How does a binder grip a surface where water competes for almost every contact? The target here is an RNA polymerase sigma-70 domain-containing protein from the Patescibacteria group, and the site is largely helical, mixing charged and amide side chains with a few small residues and a tyrosine. Polar groups must shed water to pair up, and nonpolar surface is scarce.

Target sequence: MVTDEKKLVEKYKTEKYRLSHLQPRYLEVFEYRTGIVDGDSHTQKETGKKFGISSTRAAQLEARVKYELEQL

Starting nanobody (VHH): QVQLVESGGGLVQPGGSLRLSCAASGFTLSSYSMGWFRQDPGKEREFVAALSASGGVTAYADSVKGRFTISRDNAKNTLYLQMNNPKPEDTAVYYCARGDGPEPLADPNDMAYWGQGTQVTVSS

Modelled complex:
């Protein structure tokens, strides 16, 4: 059974080349939070700490990537 | 005139459920992203959940993921927050808010309009 997040990550990997209009930080945050970087997903708090941003900002950057993926 | 009116707050037992409503007027709910936020006295408003204008993209704070669900009923122009398995730390005033565009937002400072809030108290 494929989870909704697994489906989203697969779409991202296929369509990443179409997301070049987003600042690189958006993609970096999404990749870290969802586990693309190291195989493990991370919390918004852990992600915020890694990138020097708030957990709220991390959530917003991830949500923007999800939104852009849905528009494709 | 844009208005957002929250309702459905009250006292709930841990492990129970509660559904908050946000009746929107002055705009079509499906034209803008929407969000739920919460606030303890003396603290800043905290992101809870967001929904894109299309309704296809949701975002949740880590602390509520898997327990709370944002949804809407376009026919009633009403946004919902279903709160399952609430915990004492979920006690707060809950606010409905509207963005200025279709993308989901999590930063309270980016929200254009706010409701008055509804109190949720989870007994300990």
């Amino acid at each position: 059974m494929v989870t909704d997040e697994k489906k989203l990550v697969e779409k991202y990997k296929t369509e990443k080349y179409r997301l070049s209009h987003l600042q690189p930080r958006y993609l970096e945050v999404f990749e870290y939070r969802t586990g693309i970087v190291d195989g493990d997903s991370h919390t918004q708090k852990e992600t915020g700490k890694k990138f020097g941003i708030s957990s709220t900002r991390a959530a917003q950057l991830e949500a923007r990537v999800k939104y852009e993926l849905e528009q494709l | 005139q844009v208005q957002l009116v929250e309702s459905g707050g009250g006292l709930v037992q841990p492990g129970g459920s509660l559904r908050l409503s946000c009746a929107a007027s002055g705009f079509t709910l499906s034209s803008y992203s929407m969000g739920w936020f919460r606030q303890d006295p003396g603290k800043e408003r905290e992101f809870v959940a967001a929904l894109s204008a299309s309704g296809g993209v949701t975002a949740y704070a880590d602390s509520v993921k898997g327990r709370f669900t944002i949804s809407r009923d376009n026919a009633k122009n009403t946004l919902y927050l279903q709160m399952n398995n609430p915990k004492p730390e979920d006690t707060a005033v809950y606010y409905c808010a509207r963005g200025d565009g279709p993308e989901p937002l999590a930063d309270p400072n980016d929200m254009a309009y706010w409701g008055q809030g509804t109190q949720v108290t989870v007994s300990s």

All structures and binding outcomes here come from computation, and none has been measured. Residues are numbered sequentially along each chain, without an antibody numbering scheme.

At the start, the nanobody's CDR3 loop lies along the target helix carrying Gln60, Arg64 and Tyr67. CDR2 meets target Lys66 and Glu70, while the framework reaches target Thr43, Gln44, Lys45 and Ala59. Each mutant makes substitutions in the best design so far and is compared with it.

## Mutant 1: positions 104 and 107

Q: What do Pro104Ala and Asp107Leu do in CDR3?

A: They make a far poorer predicted binder. Pro104 rests against target Ala63 and Tyr67, and Asp107 has a backbone hydrogen bond with target Gln60. The mutant cannot be placed reliably, so its contacts are unknown. Losing proline's ring may cost both stiffness and nonpolar contact.

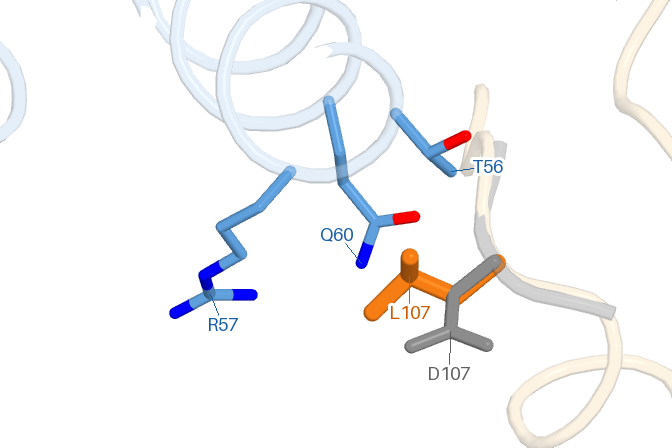
Asp107Leu overlaid on the earlier pose near target Thr56, Arg57 and Gln60, with the old side chain gray, the new one orange and target residues blue. Here and below, any dashes link polar atoms that lie close in one sampled model; the text goes by what most predictions agree on, which may be fewer bonds.

## Mutant 2: positions 102 and 106

Q: How do Pro102Ile and Ala106Thr fare?

A: This pair comes out far behind in the prediction. Pro102 lies against target Tyr67, while Ala106 touches target Gln60 and shares a backbone hydrogen bond with it. No dependable pose emerges. Both replacements branch close to the backbone, which could reshape the loop.

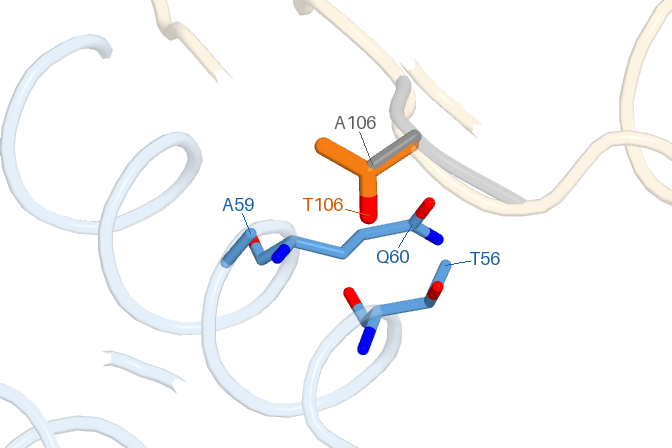
Ala106Thr overlaid on the earlier pose beside target Thr56, Ala59 and Gln60.

## Mutant 3: positions 105 and 106

Q: What about Leu105Phe with Ala106Gly?

A: The result is a predicted loss. Both original residues sit against target Gln60, and the mutant's placement is uncertain. Glycine removes a methyl group and frees the backbone while phenylalanine adds bulk, and either could unsettle the fit.

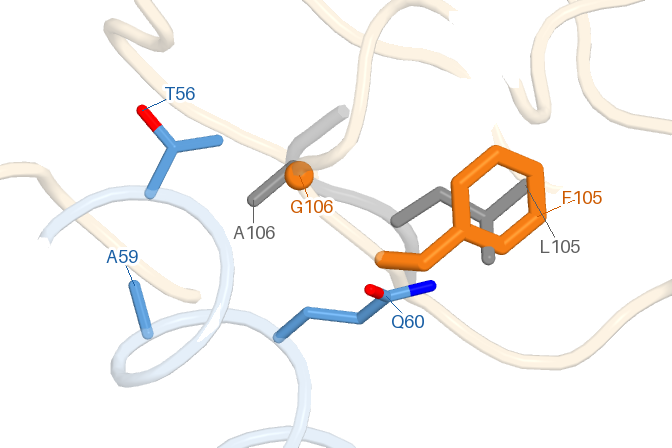
Ala106Gly and Leu105Phe near target Thr56, Ala59 and Gln60.

## Mutant 4: positions 102 and 105

Q: What happens with Pro102Asp and Leu105Gln?

A: They are predicted to diminish binding sharply. Polar side chains replace the hydrocarbon touching target Tyr67 and Gln60, and no trustworthy pose results. With isoleucine and aspartate both appearing in unfavorable pairs at 102, proline's particular shape may matter there.

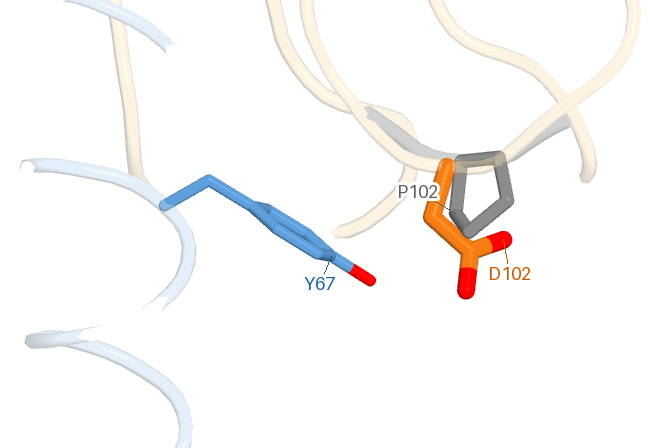
Pro102Asp overlaid on the earlier pose next to target Tyr67.

## Mutant 5: positions 103 and 105

Q: How do the conservative Glu103Asp and Leu105Ile compare?

A: They bring a large predicted loss. Glu103 forms a salt bridge with target Arg64 and lies along target Tyr67, and Leu105 touches target Gln60. The new arrangement is unresolved. Aspartate keeps the charge but is a carbon shorter, so reach may matter, though isoleucine's different branching could also contribute.

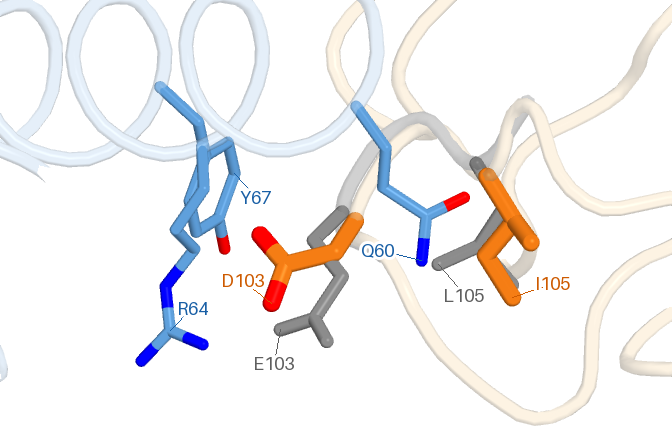
Glu103Asp and Leu105Ile overlaid on the earlier pose with target Gln60, Arg64 and Tyr67.

## Mutant 6: positions 105 and 107

Q: What is the effect of Leu105Lys and Asp107Pro?

A: Predicted binding is about unchanged, and the starting design stays in place. Lys105 only grazes target Gln60, where leucine made fuller contact. Pro107 gives up the backbone hydrogen bond to Gln60 but settles against it and target Arg57, and framework Phe47 gains contact with target Thr56.

Elsewhere, the nanobody loses hydrogen bonds from Thr58 to target Lys66 and from Asp62 to target Lys45, along with Glu103's salt bridge. The new contacts plausibly offset these losses.

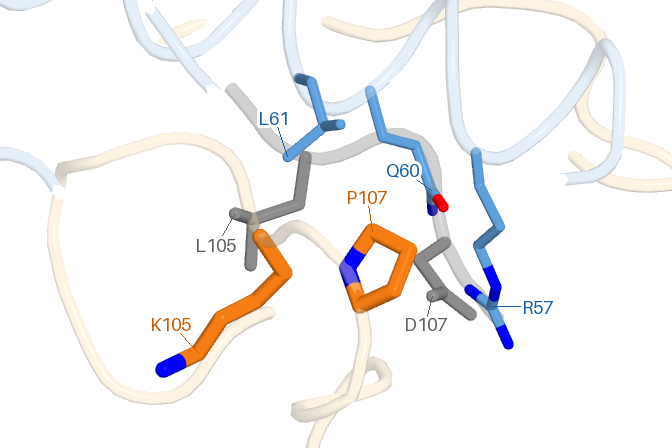
Asp107Pro and Leu105Lys near target Arg57, Gln60 and Leu61, with the old binder overlaid on the new pose.

## Mutant 7: positions 104 and 110

Q: Where do Pro104Tyr and Asp110Lys leave the design?

A: It is a poorer predicted binder. A large aromatic replaces the compact ring against target Ala63 and Tyr67, and the aspartate that hydrogen-bonds to target Gln60 becomes positively charged. Without a reliable pose, crowding and charge remain equally possible explanations.

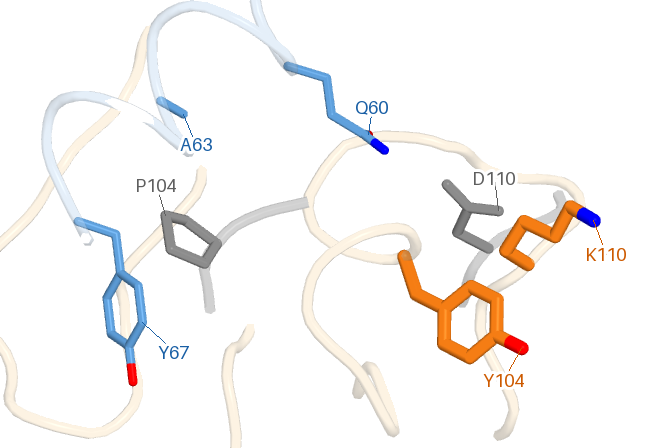
Pro104Tyr and Asp110Lys overlaid on the earlier pose with target Gln60, Ala63 and Tyr67.

## Mutant 8: positions 58 and 103

Q: What do Thr58Ala in CDR2 and Glu103Gln in CDR3 do?

A: They come out far ahead in the prediction, and both carry forward into the new best design so far. Position 58 trades a backbone hydrogen bond with target Lys66 for nonpolar contact with target Val2. Nanobody Gly56 also gains a backbone-to-backbone hydrogen bond with target Thr3. Gln103 loses the salt bridge but keeps glutamate's length, lying against target Arg64 and Tyr67.

The smaller alanine may let CDR2 nestle against the target's N-terminus, although this pair cannot show which substitution matters more.

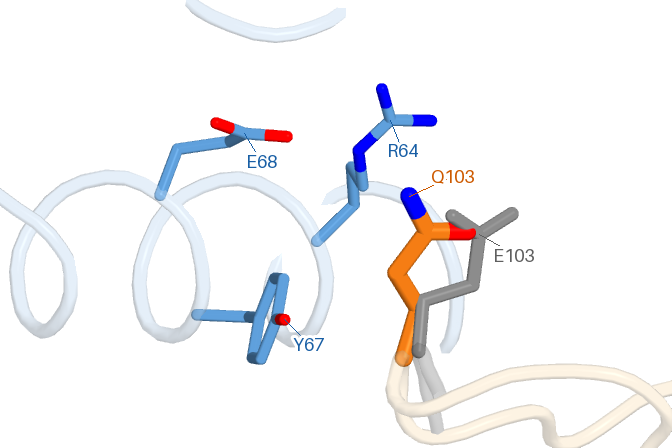
Glu103Gln beside target Arg64, Tyr67 and Glu68.

## Mutant 9: positions 52 and 55

Q: How does CDR2 respond to Ser52Glu and Gly55Val?

A: The mutant is a much poorer predicted binder. Ser52 had touched target Tyr67, and Gly55 had brushed target Met1 and Val2. Now the pose shifts: Glu52 forms a salt bridge with target Arg64, Val55 meets Tyr67, and nanobody Val57 moves from target Lys66 to Arg64.

The hydrogen bonds from nanobody Ser54 to target Glu70 and from Gly56 to target Thr3 disappear. The new contacts apparently cannot repay the displacement of the loop.

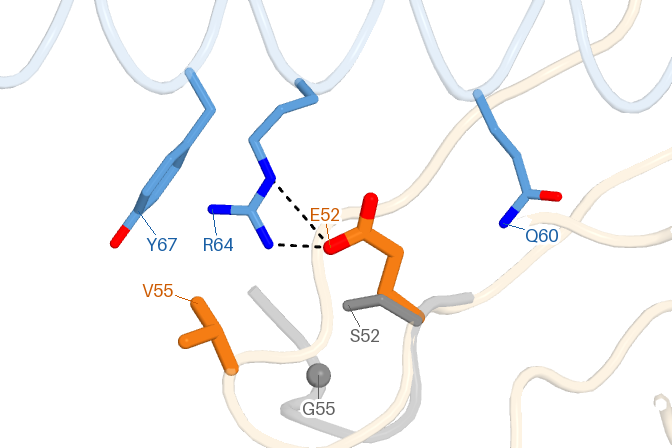
Ser52Glu and Gly55Val near target Gln60, Arg64 and Tyr67, with the old binder overlaid on the new pose.

## Mutant 10: positions 58 and 110

Q: What follows from Ala58Tyr and Asp110Arg?

A: A large predicted loss follows. Tyr58 leaves target Val2 and only skims target Lys66, and Gly56 loses its bond to target Thr3. Arg110 trades a hydrogen bond with target Gln60 for a position near the like-charged target Arg57. Pro104 gains a backbone hydrogen bond with Gln60 but loses contact with target Ala63. Bulk at 58 and repulsion at 110 are both plausible causes.

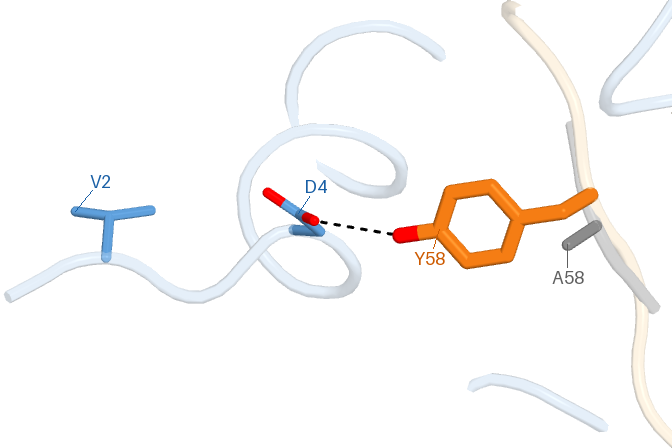
Ala58Tyr near target Val2 and Asp4.

## Mutant 11: positions 54 and 57

Q: What about Ser54Asp with Val57Ala?

A: Together they are predicted to diminish binding greatly. Nanobody Ser54 hydrogen-bonds to target Glu70, and Val57 lies against target Lys66 and Tyr67. The mutant's pose is uncertain, but aspartate could repel Glu70, and alanine offers less nonpolar surface.

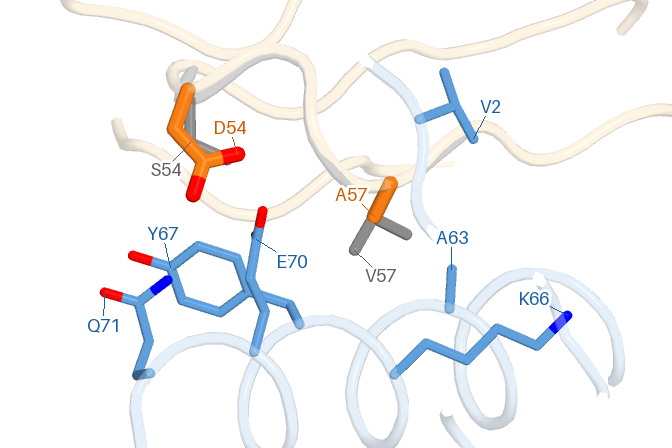
Val57Ala and Ser54Asp overlaid on the earlier pose near target Lys66, Tyr67 and Glu70.

## Mutant 12: positions 51 and 54

Q: How do Leu51Tyr and Ser54Ala fare?

A: They fall far behind in the prediction. Leu51 has only a glancing contact with target Val2, and alanine lacks the hydroxyl that serine offers target Glu70. With no reliable placement, the cause could be that missing group or tyrosine disturbing the base of the loop.

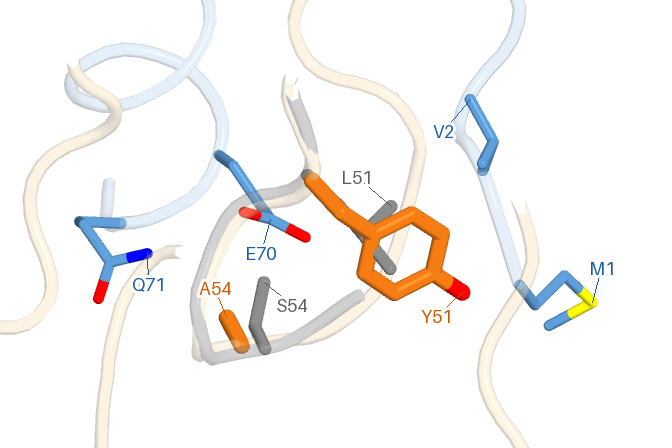
Ser54Ala and Leu51Tyr overlaid on the earlier pose with target Met1, Val2, Glu70 and Gln71.

## Mutant 13: positions 105 and 107

Q: What does CDR3 make of Leu105Phe and Asp107Glu?

A: The predicted loss is large. Phe105 keeps only slight contact with target Gln60, and Glu107 gives up the backbone hydrogen bond there to touch target Thr56. Nanobody Ala106 loses its bond to Gln60 as well. Mutant 6 tolerated changes at both positions, so this wider loosening around Gln60 may be the difference.

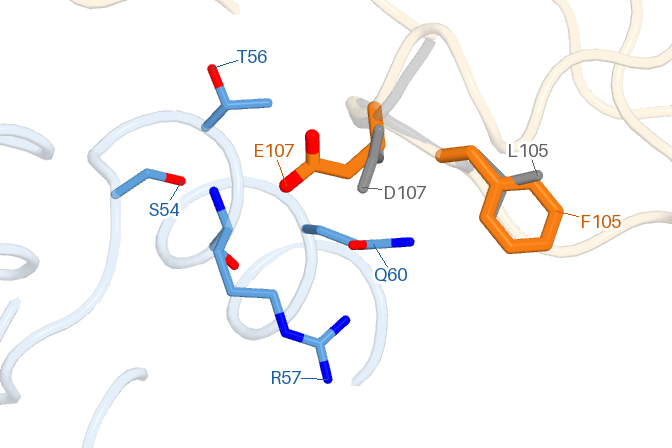
Asp107Glu and Leu105Phe near target Ser54, Thr56, Arg57 and Gln60.

## Mutant 14: positions 55 and 110

Q: What happens with Gly55Leu and Asp110Tyr?

A: This is a far poorer predicted binder. Gly55 sits at the fringe of target Met1 and Val2, and Asp110 hydrogen-bonds to target Gln60. Both become bulky, and the complex cannot be modelled with confidence. Glycine permits backbone angles that other residues resist, which the CDR2 turn may need.

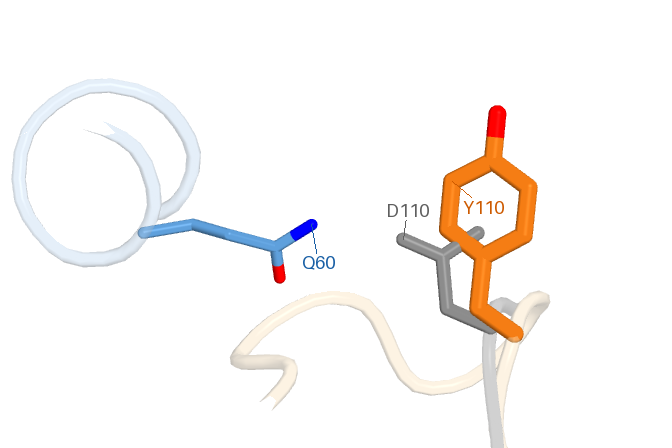
Asp110Tyr overlaid on the earlier pose beside target Gln60.

## Mutant 15: positions 55 and 57

Q: How do Gly55Ile and Val57Leu compare?

A: They come out far behind in the prediction. Leucine lengthens the side chain facing target Lys66 and Tyr67, while isoleucine replaces the glycine near the target's N-terminus. No firm pose shows the consequences, but strain in the turn would fit the other results at 55.

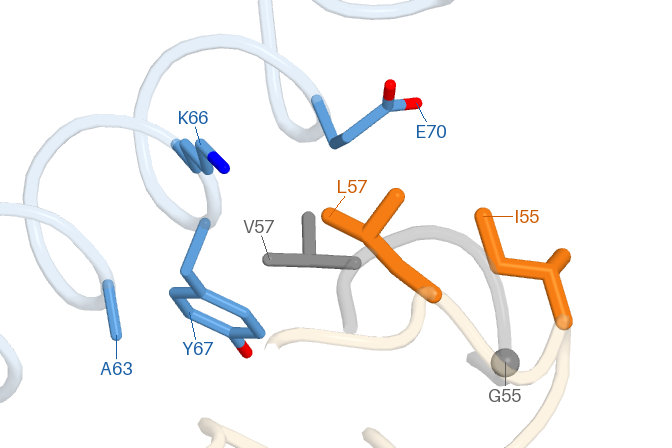
Val57Leu and Gly55Ile near target Ala63, Lys66, Tyr67 and Glu70.

## Mutant 16: positions 54 and 55

Q: What is the effect of Ser54His and Gly55Ala?

A: They are predicted to diminish binding heavily. Histidine replaces the small hydrogen-bond donor facing target Glu70, and position 55 gains just a methyl group. The pose is again in doubt. Both positions may need their original compact residues, though neither is tested alone.

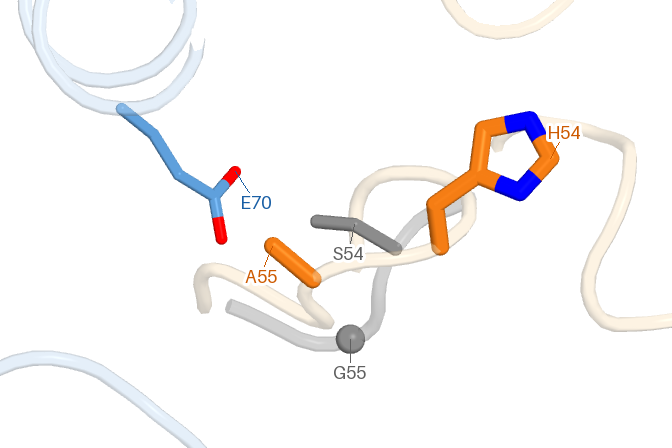
Gly55Ala and Ser54His overlaid on the earlier pose near target Glu70.

## Mutant 17: positions 56 and 103

Q: What do Gly56Arg and Gln103Glu do?

A: They are predicted to boost binding, and both are kept. Arg56 retains glycine's backbone hydrogen bond with target Thr3 and adds a side chain that lies against target Glu70, forming a salt bridge. Nanobody Ser54 loses its bond to that glutamate.

Glu103 still touches target Arg64 and Tyr67 and restores the salt bridge to Arg64, though it sits near the like-charged target Glu68. The charge pairing probably outweighs these costs, but the credit cannot be divided between the substitutions.

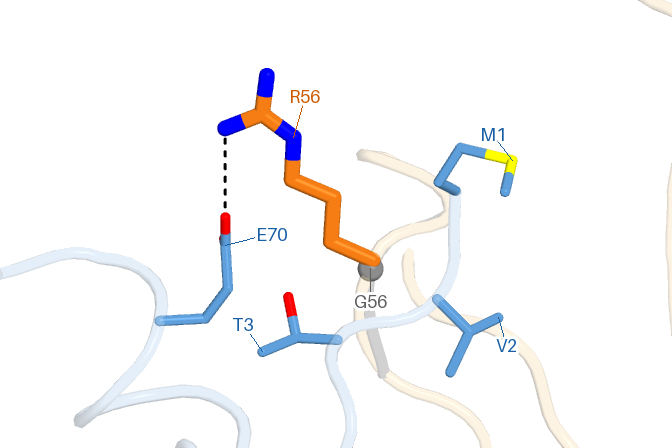
Gly56Arg with target Met1, Val2, Thr3 and Glu70.

## What this target wants

Mutant 17 is the best design overall, a far better predicted binder than the start, with a confidently modelled interface. Since position 103 returns to glutamate, only Gly56Arg and Thr58Ala distinguish it from the starting nanobody.

Final sequence: QVQLVESGGGLVQPGGSLRLSCAASGFTLSSYSMGWFRQDPGKEREFVAALSASGRVAAYADSVKGRFTISRDNAKNTLYLQMNNPKPEDTAVYYCARGDGPEPLADPNDMAYWGQGTQVTVSS

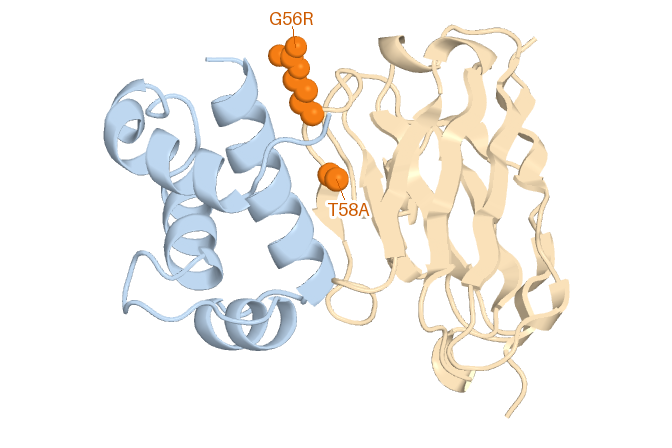
The final complex, with the target pale blue, the nanobody pale orange and side chains that differ from the start as orange spheres.

In CDR2, the predictions favor a small residue at 58 against target Val2, and arginine at 56, which bonds to target Thr3 through its backbone and to target Glu70 through its charge. Val57 covers target Lys66 and Tyr67. Ser54 and Gly55 look best left alone.

In CDR3, they favor prolines at 102 and 104 against target Tyr67, glutamate or glutamine at 103 to reach target Arg64, and Leu105 and Ala106 around target Gln60. Framework Phe47 against target Ala59, and Tyr60 and Asp62 at target Gln44, complete the interface, though none is varied here.

Since substitutions always come in pairs, these preferences are inferences. The predictions argue against any side chain at 55, aromatic bulk at 58 or 105, a shortened side chain at 103, positive charge at 110 near target Arg57, and new salt bridges that come at the price of displacing a loop.